The target is a large polyvalent protein-associated domain-containing protein from Bacteroides.

Target sequence, possibly a single domain: MKKEQIDWQAYRKELLSSLSNERLWSLGCPSGENFHLENIADLEDEIAAIDRGDFDMILEKHEEFPELFDDCLLSDSDFPTTISNNPGEN

Starting nanobody binder, numbered sequentially along the chain: QVQLVESGGGLVQVGGSLRLSCVVSGSLSSKANMGWYRQAPGKRREMVADINGDGDADYAGSVKGRFTISRDNAKKTSYLQMNNVKPEDTGVYYCRLSLSREYWGQGTQVTVSS

Backbone model:
Amino acid sequence: MKKEQIDWQAYRKELLSSLSNERLWSLGCPSGENFHLENIADLEDEIAAIDRGDFDMILEKHEEFPELFDDCLLSDSDFPTTISNNPGEN
Amino acid sequence: QVQLVESGGGLVQVGGSLRLSCVVSGSLSSKANMGWYRQAPGKRREMVADINGDGDADYAGSVKGRFTISRDNAKKTSYLQMNNVKPEDTGVYYCRLSLSREYWGQGTQVTVSS
Repeated sequence: MKKEQIDWQAYRKELLSSLSNERLWSLGCPSGENFHLENIADLEDEIAAIDRGDFDMILEKHEEFPELFDDCLLSDSDFPTTISNNPGEN
Repeated sequence: QVQLVESGGGLVQVGGSLRLSCVVSGSLSSKANMGWYRQAPGKRREMVADINGDGDADYAGSVKGRFTISRDNAKKTSYLQMNNVKPEDTGVYYCRLSLSREYWGQGTQVTVSS
């Protein structure tokens, strides 16, 4: 997956939604196994990377799961002179 | 594109049992967390059960001992076995998949009748 094909603001929005939910459910988890806290840290790291422009960190982290970005791709109508979207990827 | 499809919802009598299934399309993997969440009218969506890639599960207090979450990574499926259901279990049940970001299914209605 090339970084120029990804709508990083759309991906960031998804990370923020997940972060809000992880925070909510980490408070309701009564067990000592609170993997929501690890998820919070990971989400914060990726959001910070987007804000500083370090998109390569995110792509390297998820190199085996490029489908993570399939619904966060730029389209021709968003950027008529940019790299075209490849519809139908799953 | 990662999609989650719930099935198994419907009408169930108090004290009865129901099994929900969630199938993941795409290759998002055994490392992802899976969970079941529910929403009753006028209420916020609440966690019911979560299971991580190692198979460790956690439950809301209101369902512990009655509901069991499991996953079958070969079938890319999570299950919620609902036993001894109560009227307060009524709601729309959503499947969740999380790997950094989260994905949600469209939900399946569960209605507990007396």

Every structure and outcome here is computed rather than measured.

Round 1. Is the R101K variant predicted to bind the target more strongly than the starting design?

Prediction: No, it appears comparable. In the binder's CDR3, R101 lies against target Y11, E14 and L68, hydrogen bonds to the L68 backbone, and forms salt bridges with E14 and D71. Lysine loses the bridges but keeps the packing, hydrogen bond and positive charge, which seems enough here. The starting design remains the incumbent.

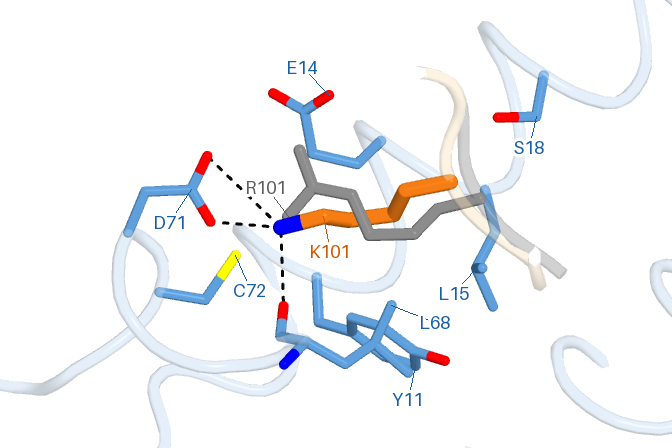
R101K beside target Y11, E14, L68 and D71, with the old side chain gray, the new one orange and target residues blue. Throughout, dashed lines are the polar contacts of just the one model drawn; a bond that most other predictions lack is treated as absent in the text.

Round 2. Does D56N make this a worse binder than the incumbent?

Prediction: No, it should bind about the same. In CDR2, D56 sits near the like charge of target E33. Asparagine removes that pairing and rests against target F35, but with no evident benefit, so it is not kept.

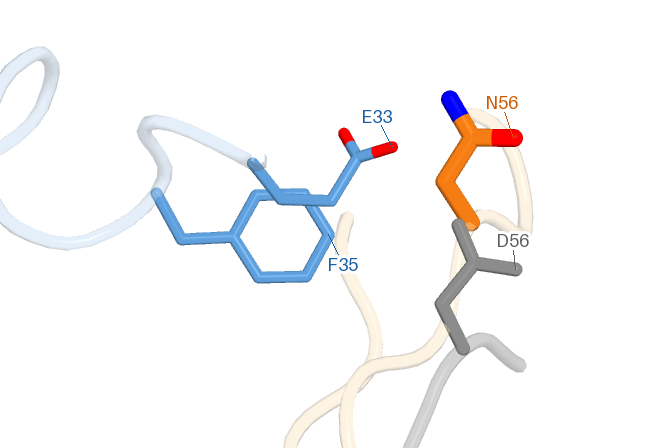
D56N beside target E33 and F35.

Round 3. Which binds more strongly, the R101N variant or the incumbent?

Prediction: The incumbent is expected to bind more strongly. Asparagine still touches target E14 and L68 but gives up the Y11 packing, both salt bridges and the backbone hydrogen bond. It is probably too short and lacks the charge for this acidic site, and new contacts from binder L99 and S100 do not compensate.

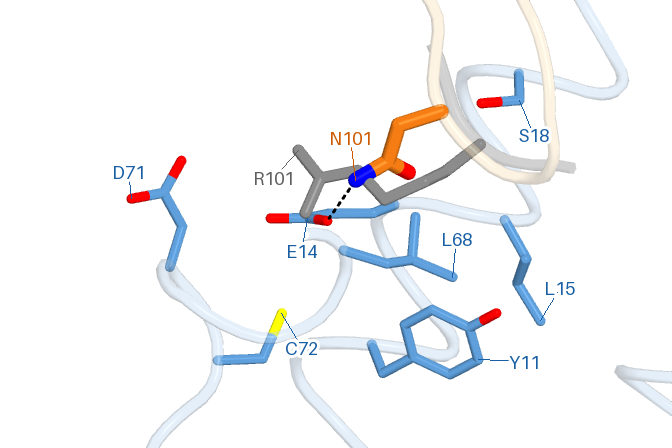
R101N beside target Y11, E14, L68 and D71.

Round 4. Imagine a binder that differs from the incumbent only by E102K. How would its affinity compare?

Prediction: Its modelled affinity is far lower. In CDR3, E102 lies against target S18 and N21 and hydrogen bonds to N21. Lysine contacts target N21 and W25 without that bond, and neighboring binder R101 loses its salt bridge to target E14. These lost polar contacts may explain the drop.

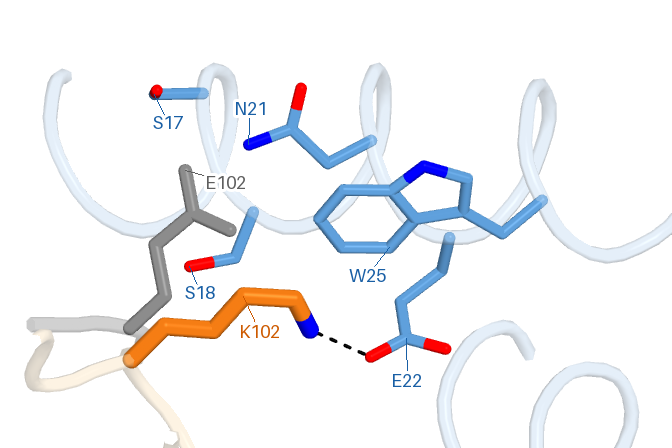
E102K beside target S18, N21, E22 and W25.

Round 5. Should the R96F/S100L variant bind the target worse than the incumbent?

Prediction: Yes, it is predicted to bind far worse. In CDR3, R96 forms a salt bridge with target E22 and leans on W25, while binder S100 hydrogen bonds to target E46 and H62. Neither hydrophobic replacement can supply those polar contacts. The variant cannot be placed reliably on the target, and neither substitution can be blamed alone.

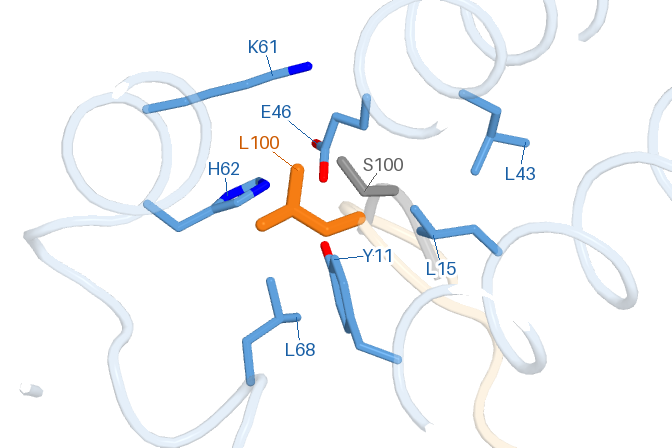
S100L, with the variant laid onto the earlier design's pose, beside target L43, E46 and H62.

Round 6. Which way does affinity move with Y103E?

Prediction: Computed affinity moves downward. In CDR3, Y103 rests on target L68 and hydrogen bonds to its backbone, whereas glutamate finds no lasting contact. A charged side chain is probably a poor partner for that leucine, and a new hydrogen bond from binder S98 to target E22 does not offset the loss.

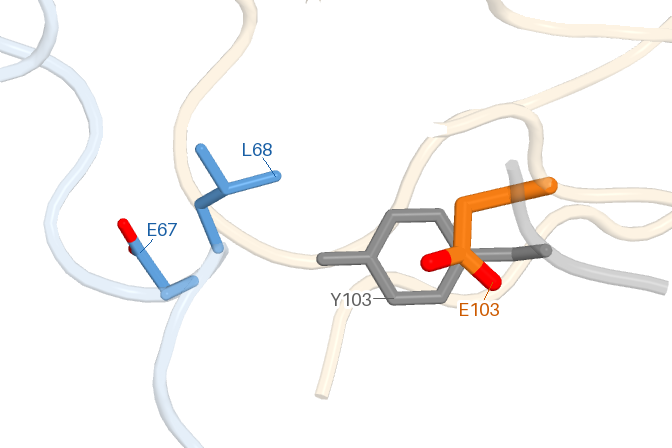
Y103E beside target E67 and L68.

Round 7. Is the N33R/L99K variant predicted to bind more strongly than the incumbent?

Prediction: Yes, it is predicted to be stronger. In CDR1, N33 only grazes target F35 and N39, while the longer arginine settles against F35, although binder N52 loses its contact with that ring. In CDR3, L99 lies against target F65 and L68. Lysine instead meets target H62 and hydrogen bonds to both H62 and the K61 backbone.

Both new side chains offer a long stem for packing and a positive tip, which plausibly suits this acidic target, but their contributions cannot be separated. N33R/L99K becomes the incumbent.

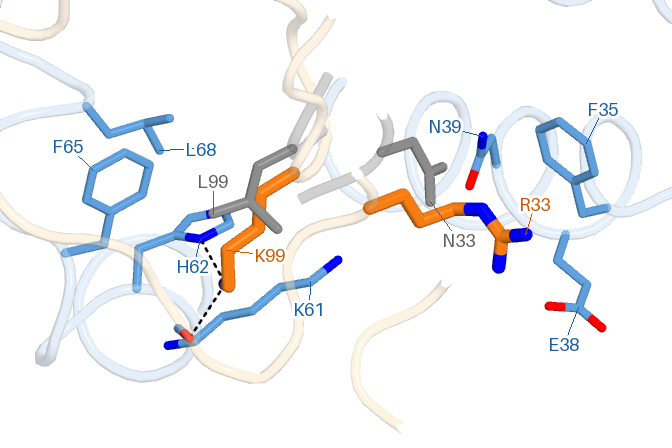
N33R/L99K beside target F35, N39, K61, H62 and F65.

Round 8. Is the binder worse than the incumbent after R96H?

Prediction: Yes, its expected binding is far worse. Histidine is shorter than arginine and mostly neutral, so it probably cannot sustain the salt bridge to target E22 while resting on W25. No dependable arrangement of the complex emerges, leaving its contacts unknown.

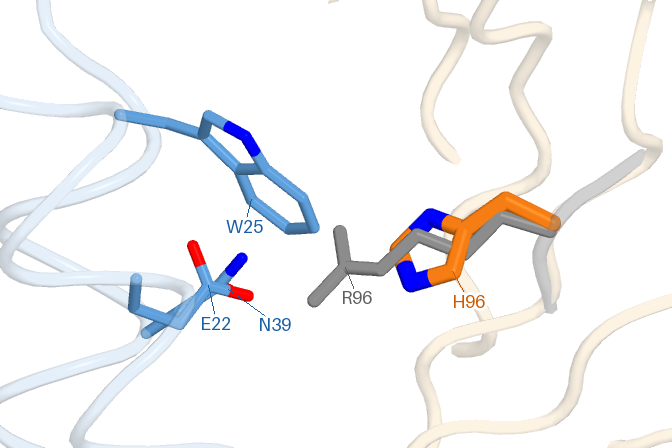
R96H, laid onto the earlier design's pose, beside target E22, W25 and N39.

Round 9. Rank R96W against the incumbent: which binds more strongly?

Prediction: The incumbent, by a wide computed margin. Tryptophan could in principle stack on target W25, but it offers no charge to E22, and this variant's placement is also uncertain. Together with histidine, it suggests that a ring cannot stand in for arginine's salt bridge.

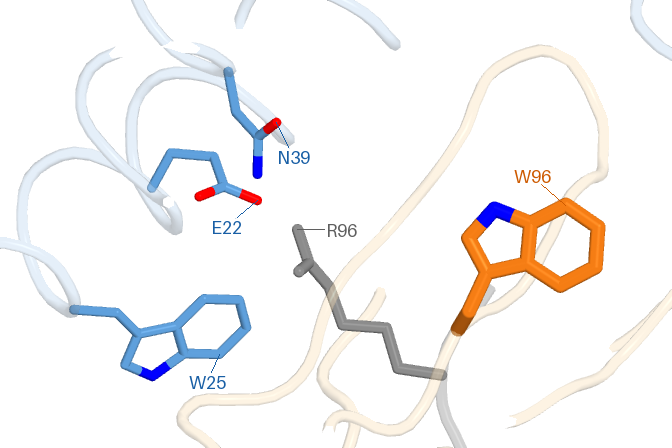
R96W beside target E22, W25 and N39.

Round 10. Suppose the incumbent changes only by S27N/S100Y. How would its affinity compare?

Prediction: Predicted affinity is much lower. In CDR1, N27 keeps a hydrogen bond to target E67 and adds contact with F65, but loses the backbone bond that serine makes. Binder Y100 trades the hydrogen bond to target E46 for packing against E46, K61 and H62 and a backbone bond to S18.

Nearby, binder K99 gains a salt bridge to target D42 but loses its bond to H62, and binder V2 and Y103 each lose a contact. Tyrosine's bulk may displace the loop, though its effect is not isolated.

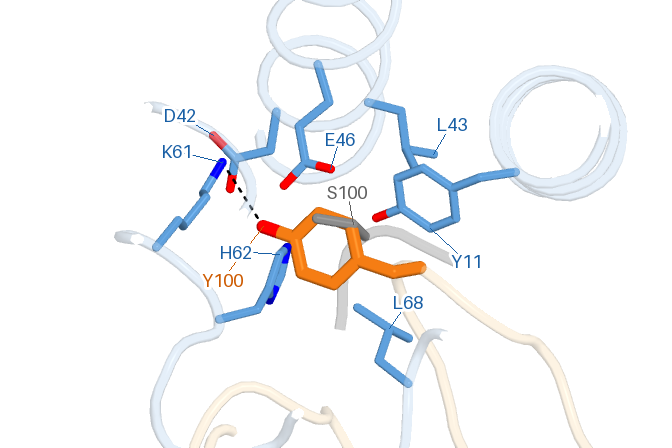
S100Y beside target D42, E46, K61 and H62.

Round 11. Should we expect the R101H variant to bind worse than the incumbent?

Prediction: Yes, it is expected to be far worse. Histidine preserves the packing with target Y11, E14 and L68 and the bond to the L68 backbone, but neither salt bridge. Lysine loses the same bridges in round 1 without evident cost, so positive charge near target E14 and D71 may be the difference, although the incumbent has also changed since then.

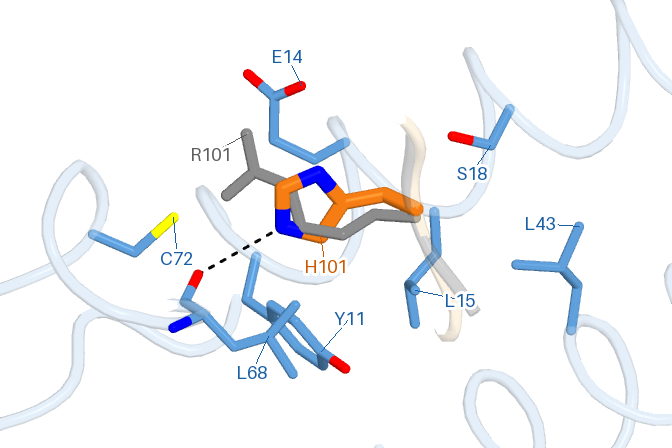
R101H beside target Y11, E14 and L68.

Round 12. In which direction does S100H move affinity?

Prediction: Modelled affinity falls steeply. The incumbent's serine hydrogen bonds to target E46, while the histidine variant has no trustworthy position on the target. This single substitution suggests that the site needs a small side chain, and that the ability to hydrogen bond is not enough.

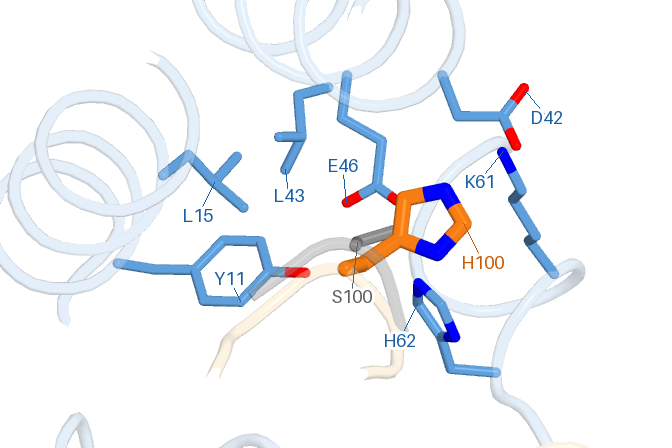
S100H beside target L43, E46, K61 and H62.

Round 13. Is the D58A variant predicted to bind more strongly than the incumbent?

Prediction: Yes, its computed binding is stronger. Aspartate and alanine at this CDR2 position both touch target F35, so the contacts do not explain the gain. One possibility is that removing a negative charge helps beside an aromatic ring and the acidic target E33. The incumbent is now N33R/D58A/L99K.

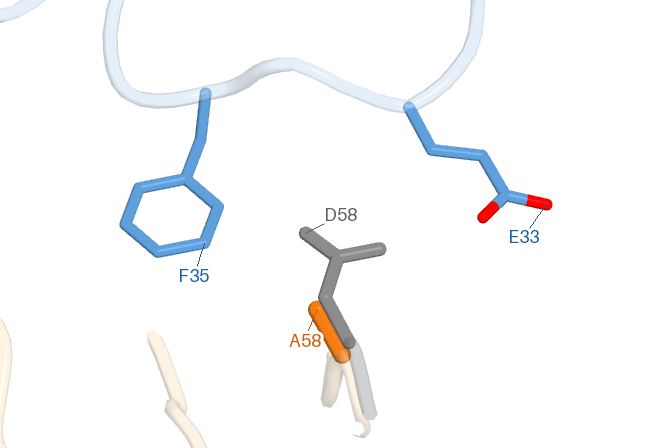
D58A beside target E33 and F35.

Round 14. Does R101K, made in this incumbent, give a worse binder?

Prediction: Yes, it is predicted to bind worse. Lysine keeps arginine's packing, the bond to the target L68 backbone and the D71 salt bridge, but not the bridge to E14. Binder S100 gains a backbone bond to target S18, while binder E102 loses its packing there and binder Y103 loses its bond to target L68. The contrast with round 1 suggests that tolerance for lysine depends on the rest of the binder.

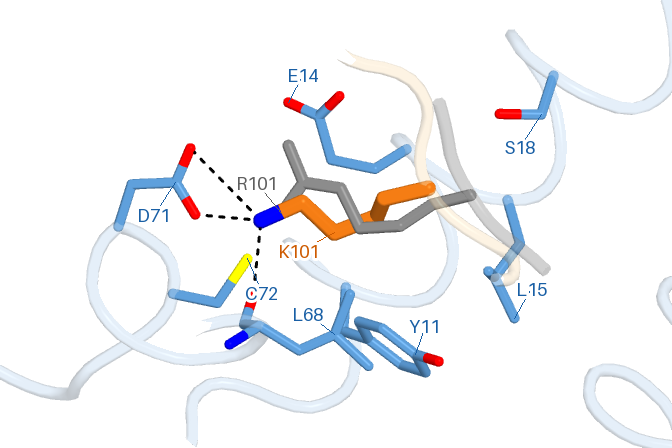
R101K beside target Y11, E14, S18, L68 and D71.

Round 15. Between S98Y and the incumbent, which binds more strongly?

Prediction: The variant is predicted to be stronger. In CDR3, S98 has no persistent contact, whereas tyrosine reaches target N39, plausibly filling unused space. Binder K99 also gains a salt bridge to target E64, and binder S100 a backbone bond to target S18.

These gains appear to outweigh the cost at binder E102, which loses a backbone bond to target S18 and its packing with S18 and N21, and now sits near the like charge of E22. S98Y joins the incumbent.

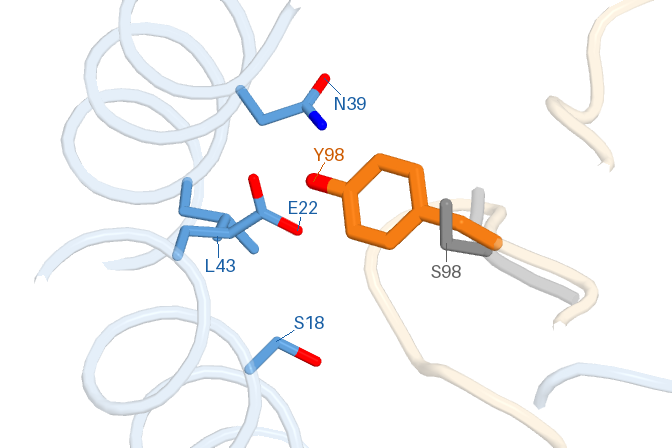
S98Y beside target S18, E22, N39 and L43.

Round 16. Picture the incumbent with only D50V/L97G added. How would its affinity compare?

Prediction: Expected affinity is far lower. In CDR2, valine touches target F35 just as aspartate does, and in CDR3, glycine gives up only a glancing contact with target F65. Elsewhere, binder S29 loses its hold on target E64 and binder R45 its backbone bond to target W25, despite new packing by binder L28, S100 and E102.

The contacts at the substituted positions do not explain so large a drop. Glycine may loosen CDR3, but neither substitution is tested alone.

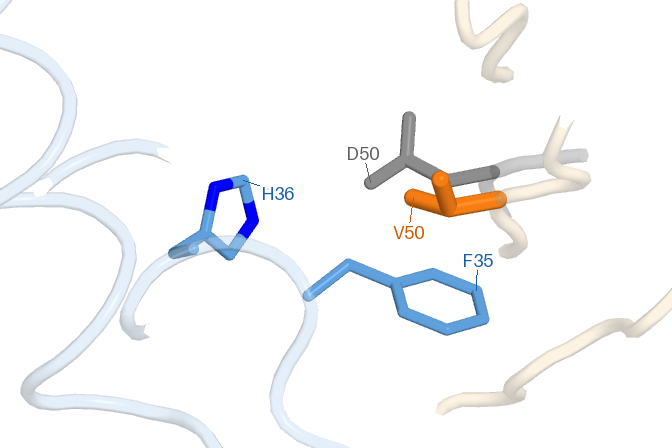
D50V beside target F35 and H36.

Round 17. Should the Y98K/S100L variant bind worse than the incumbent?

Prediction: Yes, its modelled binding is much worse. The pair removes the ring that rests on target N39 and the hydroxyl that bonds to target E46 and H62, and the resulting complex is too uncertain to show new contacts. This fits the other variants with a bulky residue at binder position 100, though Y98K may contribute.

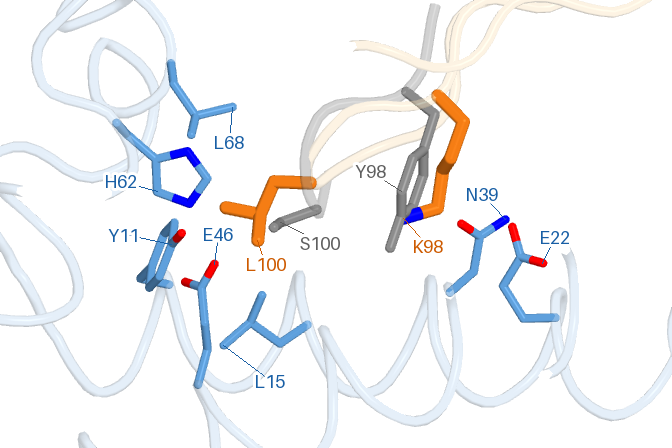
Y98K/S100L beside target E22, N39, E46 and H62.

The best design overall is N33R/D58A/S98Y/L99K, which has a confidently modelled interface and is predicted to bind far better than the starting design.

Final sequence: QVQLVESGGGLVQVGGSLRLSCVVSGSLSSKARMGWYRQAPGKRREMVADINGDGDAAYAGSVKGRFTISRDNAKKTSYLQMNNVKPEDTGVYYCRLYKSREYWGQGTQVTVSS

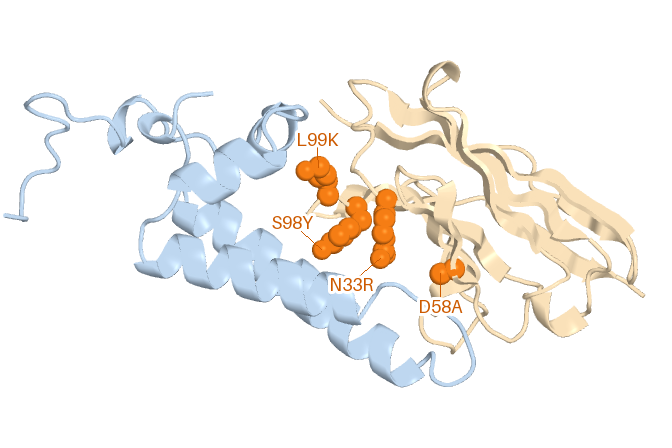
The whole final complex, with the target pale blue, the binder pale orange and the side chains that differ from the start as orange spheres.

The predictions favor a binder whose CDR3 places positive charges against particular acidic residues of the target. That means arginine at 96 for target E22 and W25, and arginine at 101 for target E14 and D71. Lysine at 99 reaches target K61, H62 and E64, though its benefit is seen only together with binder R33. Between these charges, they favor a small serine at 100 for target E46 and H62, and a tyrosine at 98 long enough to meet target N39. Binder E102 supplies a hydrogen bond to target N21, and binder Y103 an aromatic contact with target F65.

Around this core, the favored design covers target F35 with binder R33, D50 and a small, uncharged A58. Binder Y37 and W104 lie against target W25, while binder S27 and S29 hydrogen bond to target E67 and E64, respectively.

The predictions argue against rings at binder position 96, bulk at 100, neutral residues at 101, glutamate at 103 and the D50V/L97G pair. They also warn against treating any positive charge as useful on an acidic target: lysine at 101 at best matches arginine, and lysine at 102 sharply lowers predicted affinity.